# Fitting a nanobody to a Holliday junction resolvase

The site on this Holliday junction resolvase poses a problem of mixed chemistry. Lysines and arginines lie among aromatic rings, a methionine and glutamates, so a binder has to cover nonpolar surface while accommodating charges of both signs.

Target sequence: MAMRGYYGEKRRINEMRKAGWIGFRLTGTVGDLSYGADVVFLRRNPFNGEIEVRIEQIKFTSKDVYYFDKRARSEWKRLRKLSEKLKIPCYFVVYFKNKGKVVLKVNGEPPKSVRL

Starting nanobody: QVQLVESGGGLVQAGGSLRLSCAASGRTISFFAMGWFRQAQGKEREFVATIEGSGGKAYYTNSVKGRFTISRDDATNTVYLQMNSLKPEDTAIYYCAADDPGGDSATPYEKAYSYWGQGTQVTVSS

Modelled complex:
């Protein structure tokens, strides 16, 4: 659902703000369409003062398992390429409705599926 | 749900050492940022140390740098705080905390940590 994507990204941005991150939604932009990126997070590292960047693709499922279908695998590969090119850590964040989430650092090949 | 239980506190002479343990259950914490906070009587709880999940970088408040070491053992789902060269001002209740929403994002901010232990008392006598 379109509302699900928006609420998921807003939820993630609010959570990350507690750790000092400022999130910018990329959904519907060239960044989303070209690179599989939903949110760019920036912060000044609170320990050393350096600027940090991380990029996330955010998924929601009502099931107990999230399967990486053709679309998700394509998003993973595009985000991996971006991460390698820019040396910026990139992640898939999968929310399991009313249960929790899994945060996956993007490197190598995507898993077939993930669960809590 | 993650449950955190601290242990290893006690009474120690100034200059001495203690090792605190934080055993986690409910979920594997390998991807969580983990932290130690402390609260002295009559004061606000303050950040002591944090360790990232991925990459394992550790960060410390200035007053404990060089004396305290945070570490993690993912095989036993446990986080440690090795405290050396203890001083009377280190006297406090020490709390273990876990940052589920951020995953591997280390932070000194209490509100980012979703799970908290009950605390273990450390008392350093002069």
């Amino acid at each position: 659902m379109a509302m699900r994507g928006y609420y998921g990204e807003k939820r993630r941005i609010n959570e990350m703000r507690k750790a000092g991150w400022i999130g910018f939604r990329l959904t519907g932009t060239v960044g989303d369409l070209s690179y599989g990126a939903d949110v760019v997070f920036l912060r000044r590292n609170p320990f050393n003062g350096e600027i940090e960047v991380r990029i996330e693709q955010i998924k929601f499922t009502s099931k107990d398992v999230y399967y990486f279908d053709k679309r998700a695998r394509s998003e993973w590969k595009r985000l991996r390429k971006l991460s390698e090119k820019l040396k910026i850590p990139c992640y898939f964040v999968v929310y399991f409705k009313n249960k929790g989430k899994v945060v996956l650092k993007v490197n190598g090949e995507p898993p077939k599926s993930v669960r809590l | 749900q993650v449950q955190l239980v601290e242990s290893g506190g006690g009474l120690v002479q100034a200059g001495g050492s203690l090792r605190l343990s934080c055993a986690a259950s409910g979920r594997t914490i390998s991807f969580f940022a983990m932290g130690w906070f402390r609260q002295a009587q009559g004061k606000e709880r303050e950040f002591v140390a944090t360790i990232e999940g991925s990459g394992g970088k550790a960060y410390y408040t200035n007053s404990v740098k060089g004396r305290f070491t945070i570490s993690r053992d993912d095989a036993t789902n446990t986080v440690y705080l090795q405290m050396n060269s203890l001083k009377p001002e280190d006297t406090a209740i020490y709390y273990c905390a876990a940052d589920d929403p951020g995953g591997d994002s280390a932070t000194p901010y209490e509100k980012a940590y979703s799970y908290w232990g009950q605390g273990t008392q450390v008392t350093v006598s002069s």

Residues are numbered sequentially along each chain, not by an antibody convention. All structures and binding effects described here come from computation rather than measurement.

The nanobody binds mainly through CDR3, which stretches from the target helix bearing Arg12 to Ala19 across to strand residues Arg43, Arg54 and Tyr91. Binder residues Phe47, Thr50 and Tyr59 gather around the target's own Phe47. Every substitution is made in the binder, and each variant is compared with the parent sequence, meaning the best design so far.

## 1. Ser105Asn/Ala112Ser

Computationally, the binder carrying Ser105Asn/Ala112Ser binds far less favorably than the parent sequence. In the parent's CDR3, Ser105 hydrogen-bonds to target Trp21, and Ala112 rests against target Lys18 and Ala19. The variant yields no reliable pose. Added polarity may suit these spots poorly, but neither substitution can be singled out.

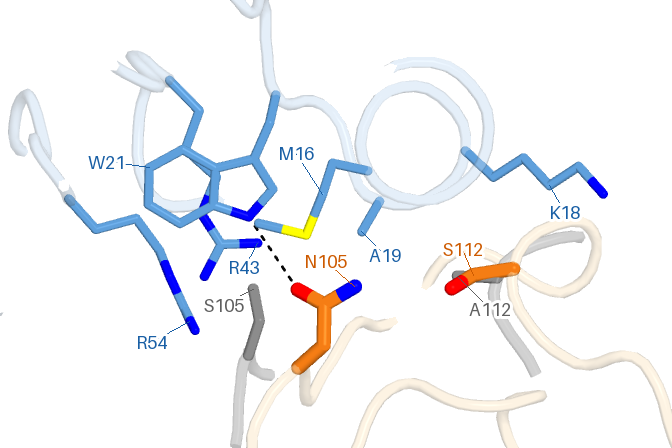
Ser105Asn/Ala112Ser near target Lys18, Ala19 and Trp21, with old side chains in gray, new ones in orange and target residues in blue. The close-ups each come from a single predicted structure, whose polar contacts are dashed; the text follows the consensus of the predictions, so the two can differ.

## 2. Asp100Asn

The expected effect of Asp100Asn on affinity is negligible. Asp100 in CDR3 makes a salt bridge and a backbone hydrogen bond with target Lys101, which neutral asparagine only grazes. Hydrogen bonds from binder Arg27 and Pro101 also disappear. The contacts do not explain this tolerance, and the parent is kept.

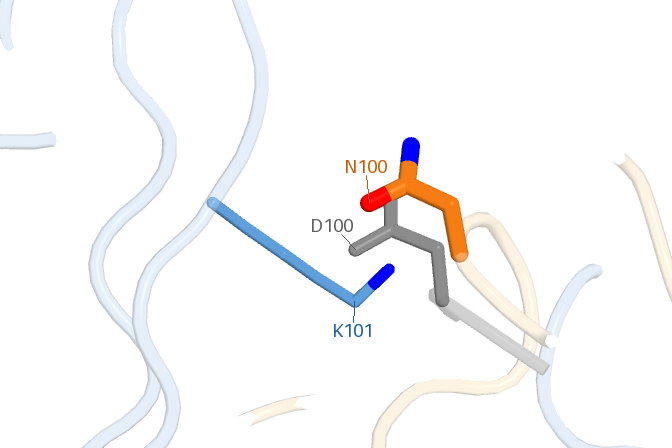
Asp100Asn beside target Lys101.

## 3. Tyr59Phe/Gly102Lys

The Tyr59Phe/Gly102Lys variant is predicted to bind less avidly than the parent sequence. In CDR2, phenylalanine preserves the packing of Tyr59 on target Phe47. In CDR3, Gly102 has little contact with the target, whereas lysine lies against target Glu15, and the backbone hydrogen bond from binder Pro101 to target Arg12 is lost. A disturbed loop is plausible, though the two substitutions are not separated.

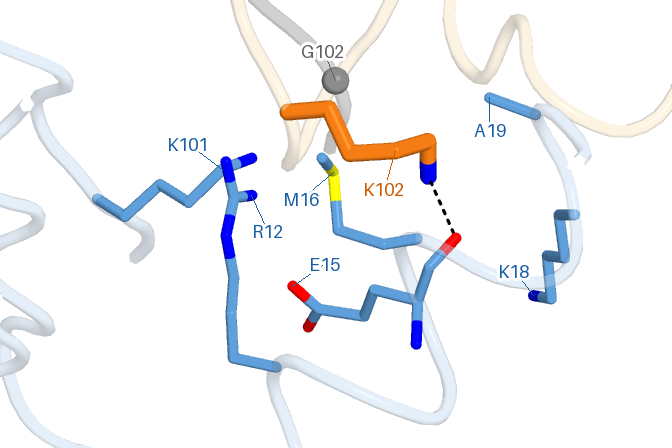
Gly102Lys near target Arg12, Glu15 and Met16.

## 4. Gly102Asp

Predicted affinity with Gly102Asp declines from that of the parent sequence. Aspartate brushes target Arg12, Glu15, Met16 and Lys101 without forming a salt bridge, and binder Pro101 loses its packing on Glu15. This position may need glycine's small size or backbone freedom more than a charge.

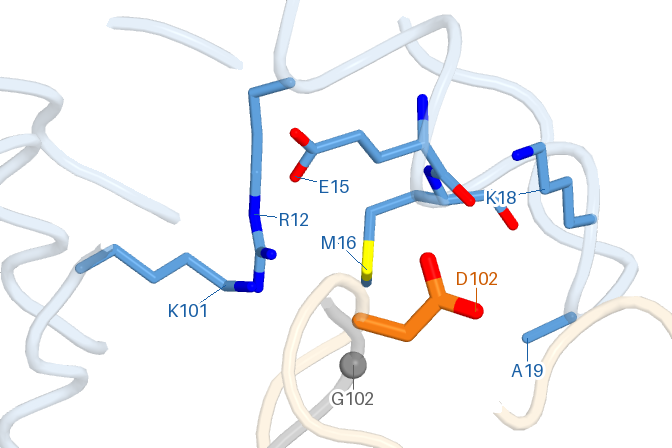
Gly102Asp among target Arg12, Glu15, Met16 and Lys101.

## 5. Tyr59Leu/Tyr109Asn

For the Tyr59Leu/Tyr109Asn variant, modelled affinity falls sharply. The parent's Tyr59 lies against target Phe47, and its CDR3 Tyr109 against target Ala19 and Pro46. Both rings are removed at once, and no dependable pose emerges to show which change matters.

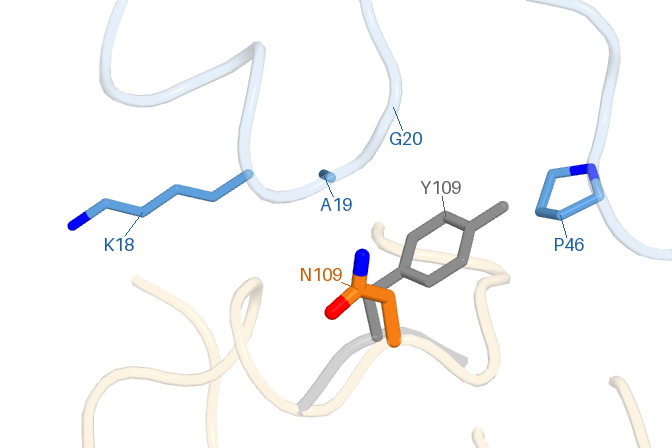
Tyr109Asn laid onto the parent's pose, near target Lys18, Ala19 and Pro46.

## 6. Thr28Ser/Ala106Leu

Computationally, the binder carrying Thr28Ser/Ala106Leu compares favorably with the parent sequence. Position 28 in CDR1 has no consistent target contact with either residue, and Leu106 in CDR3 keeps alanine's backbone hydrogen bond to target Arg43. Binder Asp104 gains a salt bridge with target Lys105, while binder Pro101 stops packing on target Glu15. A subtle reseating of CDR3 may be responsible, but neither substitution can take the credit alone. Both are carried forward.

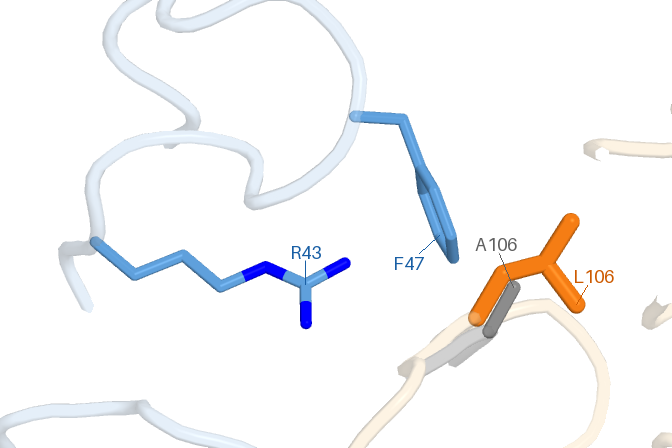
Ala106Leu near target Arg43 and Phe47.

## 7. Leu106Tyr

The expected effect of Leu106Tyr on affinity is strongly detrimental. Tyrosine keeps the backbone bond to target Arg43, adds a hydrogen bond to target Asn45 and packs on target Phe47. These contacts do not account for the loss, and they show that a busier interface need not be a better one.

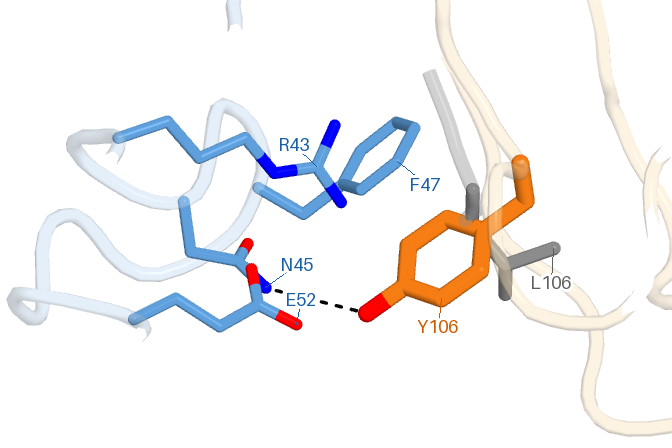
Leu106Tyr among target Arg43, Asn45, Phe47 and Glu52.

## 8. Asp104Val

The Asp104Val variant is predicted to bind far less avidly than the parent sequence. Asp104 in CDR3 forms salt bridges with target Arg54 and Lys105, and both hydrogen-bonds to and packs on target Tyr91. Valine instead lies against target Glu15, Met16 and Ala19, with a backbone hydrogen bond to Trp21. Binder Ser105 switches its hydrogen bond from target Trp21 to Arg54. The carboxylate appears to hold the loop in place, a job valine cannot do.

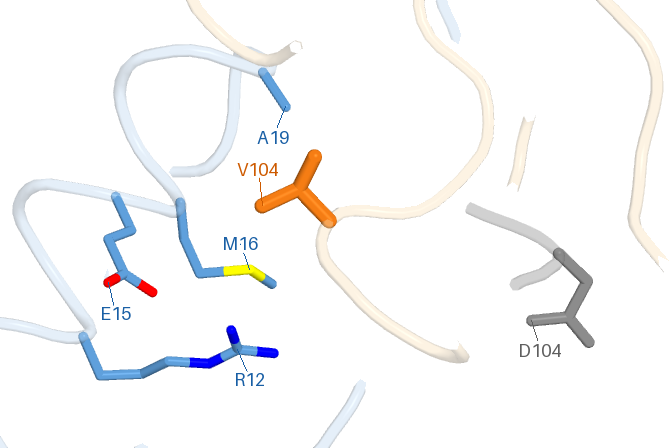
Asp104Val near target Glu15, Met16 and Ala19, with the parent laid onto the variant's pose.

## 9. Ser105Ala

Predicted affinity with Ser105Ala drops below that of the parent sequence. Removing the hydroxyl trades the hydrogen bond to target Trp21 for packing on target Met16, and binder Asp104 loses its salt bridge with target Lys105. A methyl group probably covers too little surface to repay these losses.

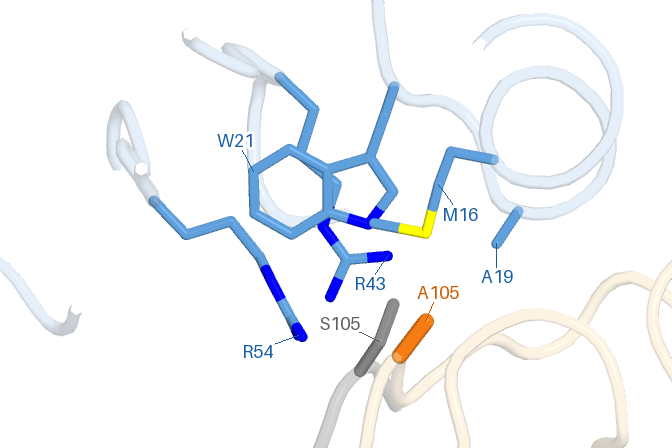
Ser105Ala near target Met16, Trp21 and Arg54.

## 10. Pro101Leu

For the Pro101Leu variant, modelled affinity rises. In the current parent, this CDR3 proline only skims target Arg12, Lys101 and Val103. Leucine packs on target Glu15 and Met16, and its backbone hydrogen-bonds to Arg12. A longer nonpolar side chain, on a backbone freed from proline's ring, seems to fit the helix better. Leu101 joins the parent sequence.

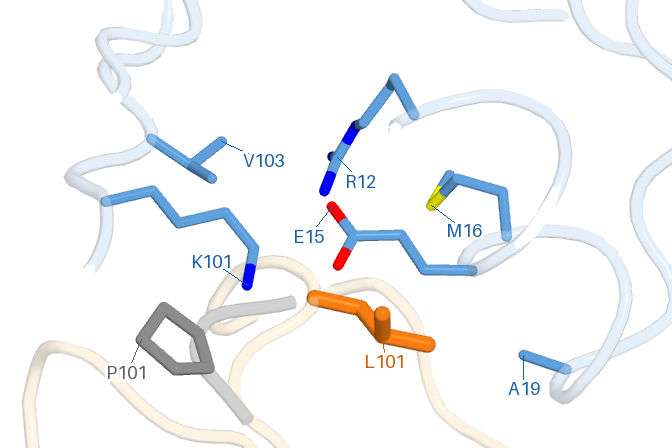
Pro101Leu beside target Arg12, Glu15 and Met16.

## 11. Leu106Lys/Tyr109Trp

Computationally, the binder carrying Leu106Lys/Tyr109Trp binds much less favorably than the parent sequence. Tryptophan packs on target Ala19 and Pro46 as tyrosine does. Lysine retains the backbone bond to target Arg43, packs on target Phe47 and pairs with target Glu52, but brings its positive charge close to Arg43. Binder Asp104 also loses its salt bridge with target Arg54. That loss and the repulsion could outweigh the new ion pair, although tryptophan may contribute too.

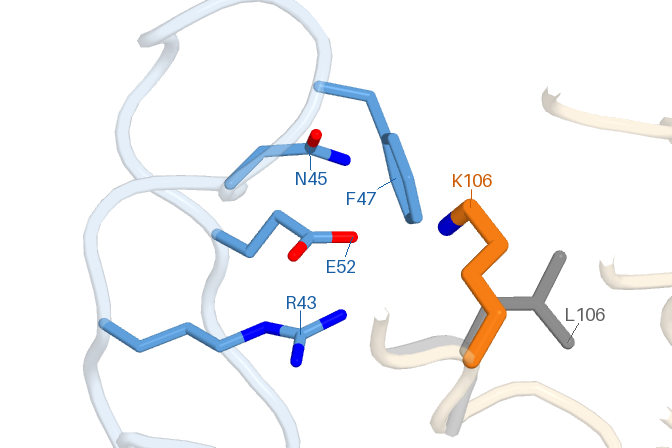
Leu106Lys among target Arg43, Asn45, Phe47 and Glu52.

## 12. Tyr59Thr/Gly102Tyr

The expected effect of Tyr59Thr/Gly102Tyr on affinity is severely detrimental. The variant removes a ring that packs on target Phe47 and adds one where glycine scarcely reaches target Val103. It cannot be placed on the target with confidence. The result fits a preference for glycine at 102, but Thr59 may also be responsible.

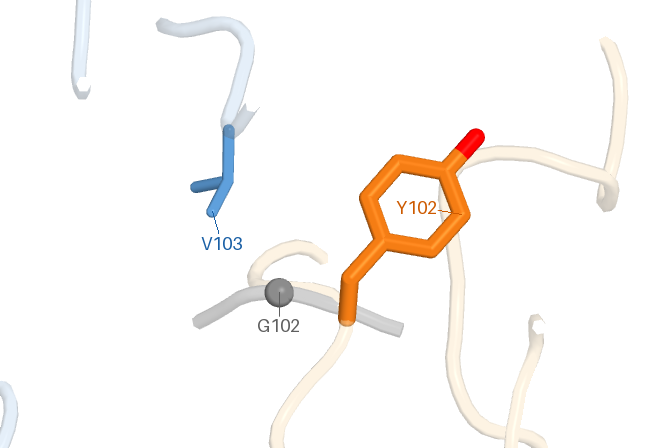
Gly102Tyr laid onto the parent's pose, near target Val103.

## 13. Asp99Ser/Ser105Ile

The Asp99Ser/Ser105Ile variant is predicted to bind more avidly than the parent sequence. Position 99 in CDR3 makes no lasting target contact before or after. Isoleucine gives up serine's hydrogen bond but packs on target Met16, Trp21 and Arg54. Binder Tyr59 gains a hydrogen bond to target Asn48, while binder Asp100 loses its backbone bond to target Lys101 and Leu101 its packing on target Met16.

Isoleucine plausibly fills a space for which alanine is too small and asparagine too polar, though Ser99 may share the credit. Both substitutions are carried forward.

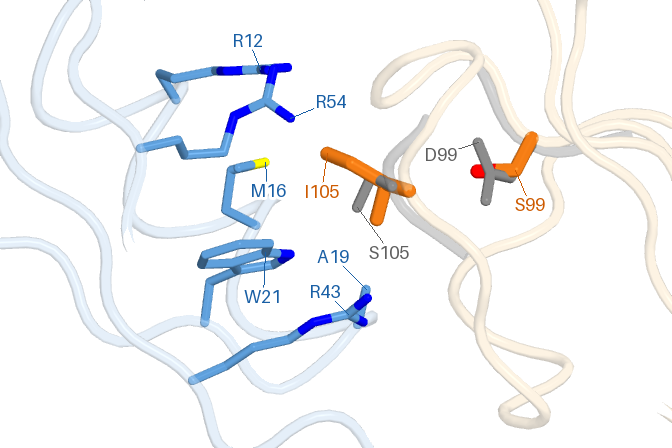
Asp99Ser/Ser105Ile, with target Met16, Trp21 and Arg54.

## 14. Tyr59Leu/Tyr109Ser

Predicted affinity with Tyr59Leu/Tyr109Ser shows no real departure from the parent sequence, which is retained. Leu59 still packs on target Phe47 but cannot hydrogen-bond to Asn48. Ser109 replaces packing on target Ala19 and Pro46 with a hydrogen bond to the backbone of Lys18. Neither tyrosine is therefore indispensable here. The contrast with variant 5 could reflect serine versus asparagine, or the changes in the parent since then.

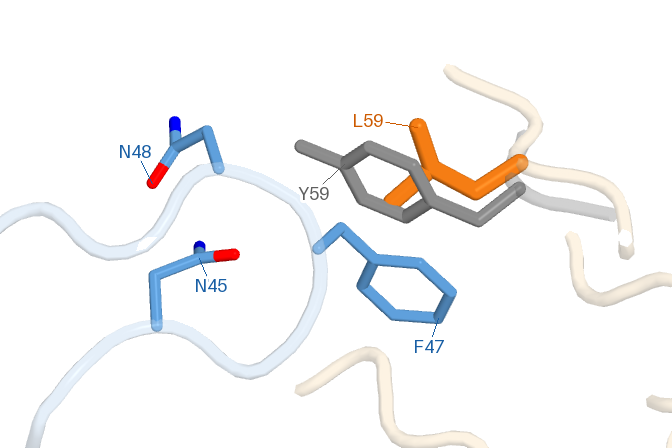
Tyr59Leu near target Asn45, Phe47 and Asn48.

## 15. Gly102Arg

For the Gly102Arg variant, modelled affinity falls steeply. Glycine hardly touches the target, whereas arginine packs on target Tyr91 and Val103 and places its charge near target Arg54. Binder Asp100 regains its backbone bond to target Lys101, but binder Asp104 loses its packing on Tyr91. Arginine probably intrudes on the aspartate's site, adding repulsion to the cost of replacing glycine.

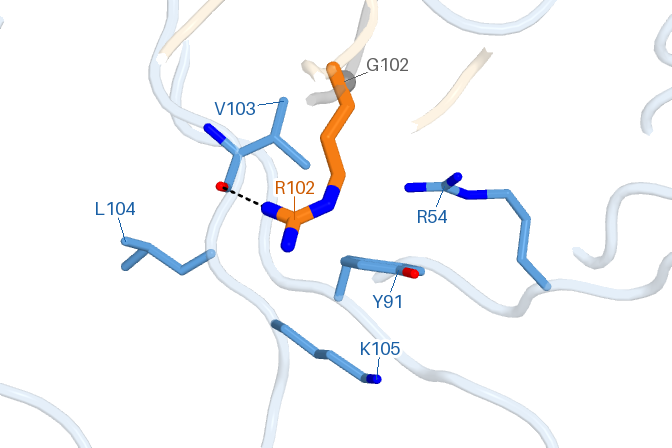
Gly102Arg near target Arg54, Tyr91 and Val103.

## What this target wants from a binder

The best design overall is variant 13, which carries Thr28Ser/Asp99Ser/Pro101Leu/Ser105Ile/Ala106Leu. It is predicted to bind far better than the starting nanobody, with a confidently modelled interface.

Final nanobody: QVQLVESGGGLVQAGGSLRLSCAASGRSISFFAMGWFRQAQGKEREFVATIEGSGGKAYYTNSVKGRFTISRDDATNTVYLQMNSLKPEDTAIYYCAASDLGGDILTPYEKAYSYWGQGTQVTVSS

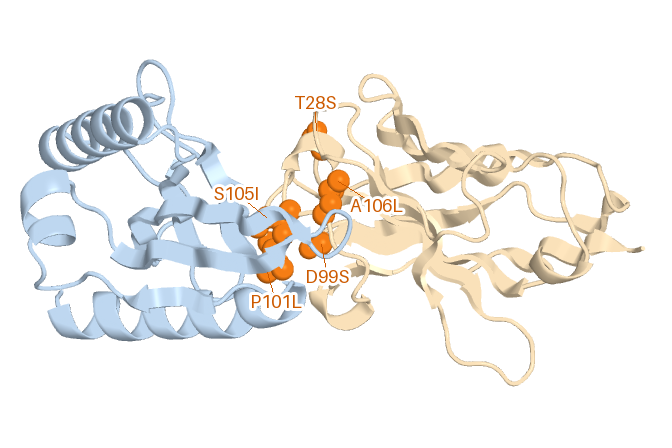
The final complex, with the target in pale blue, the binder in pale orange and side chains that differ from the start as orange spheres.

The predictions favor a CDR3 that combines an acidic anchor with aliphatic neighbors. Binder Asp104 supplies the anchor, engaging target Arg54 and Tyr91. Leucine suits position 101, against the target helix, and the best design has isoleucine at 105, against target Met16 and Trp21. Leucine also sits at 106, where the backbone bonds to target Arg43, although the gains at 105 and 106 each come with a second substitution.

The periphery looks more forgiving. Position 100 tolerates loss of its charge, every well-defined pose keeps a hydrophobic side chain at 59 against target Phe47, and position 109 can accept serine in the best design when paired with Leu59.

The predictions argue against replacing Gly102, putting a nonpolar residue in place of Asp104, shrinking position 105 to alanine or placing tyrosine at 106. They also disfavor designs that bring positive charge near target Arg43 or Arg54, even when that side chain makes new contacts.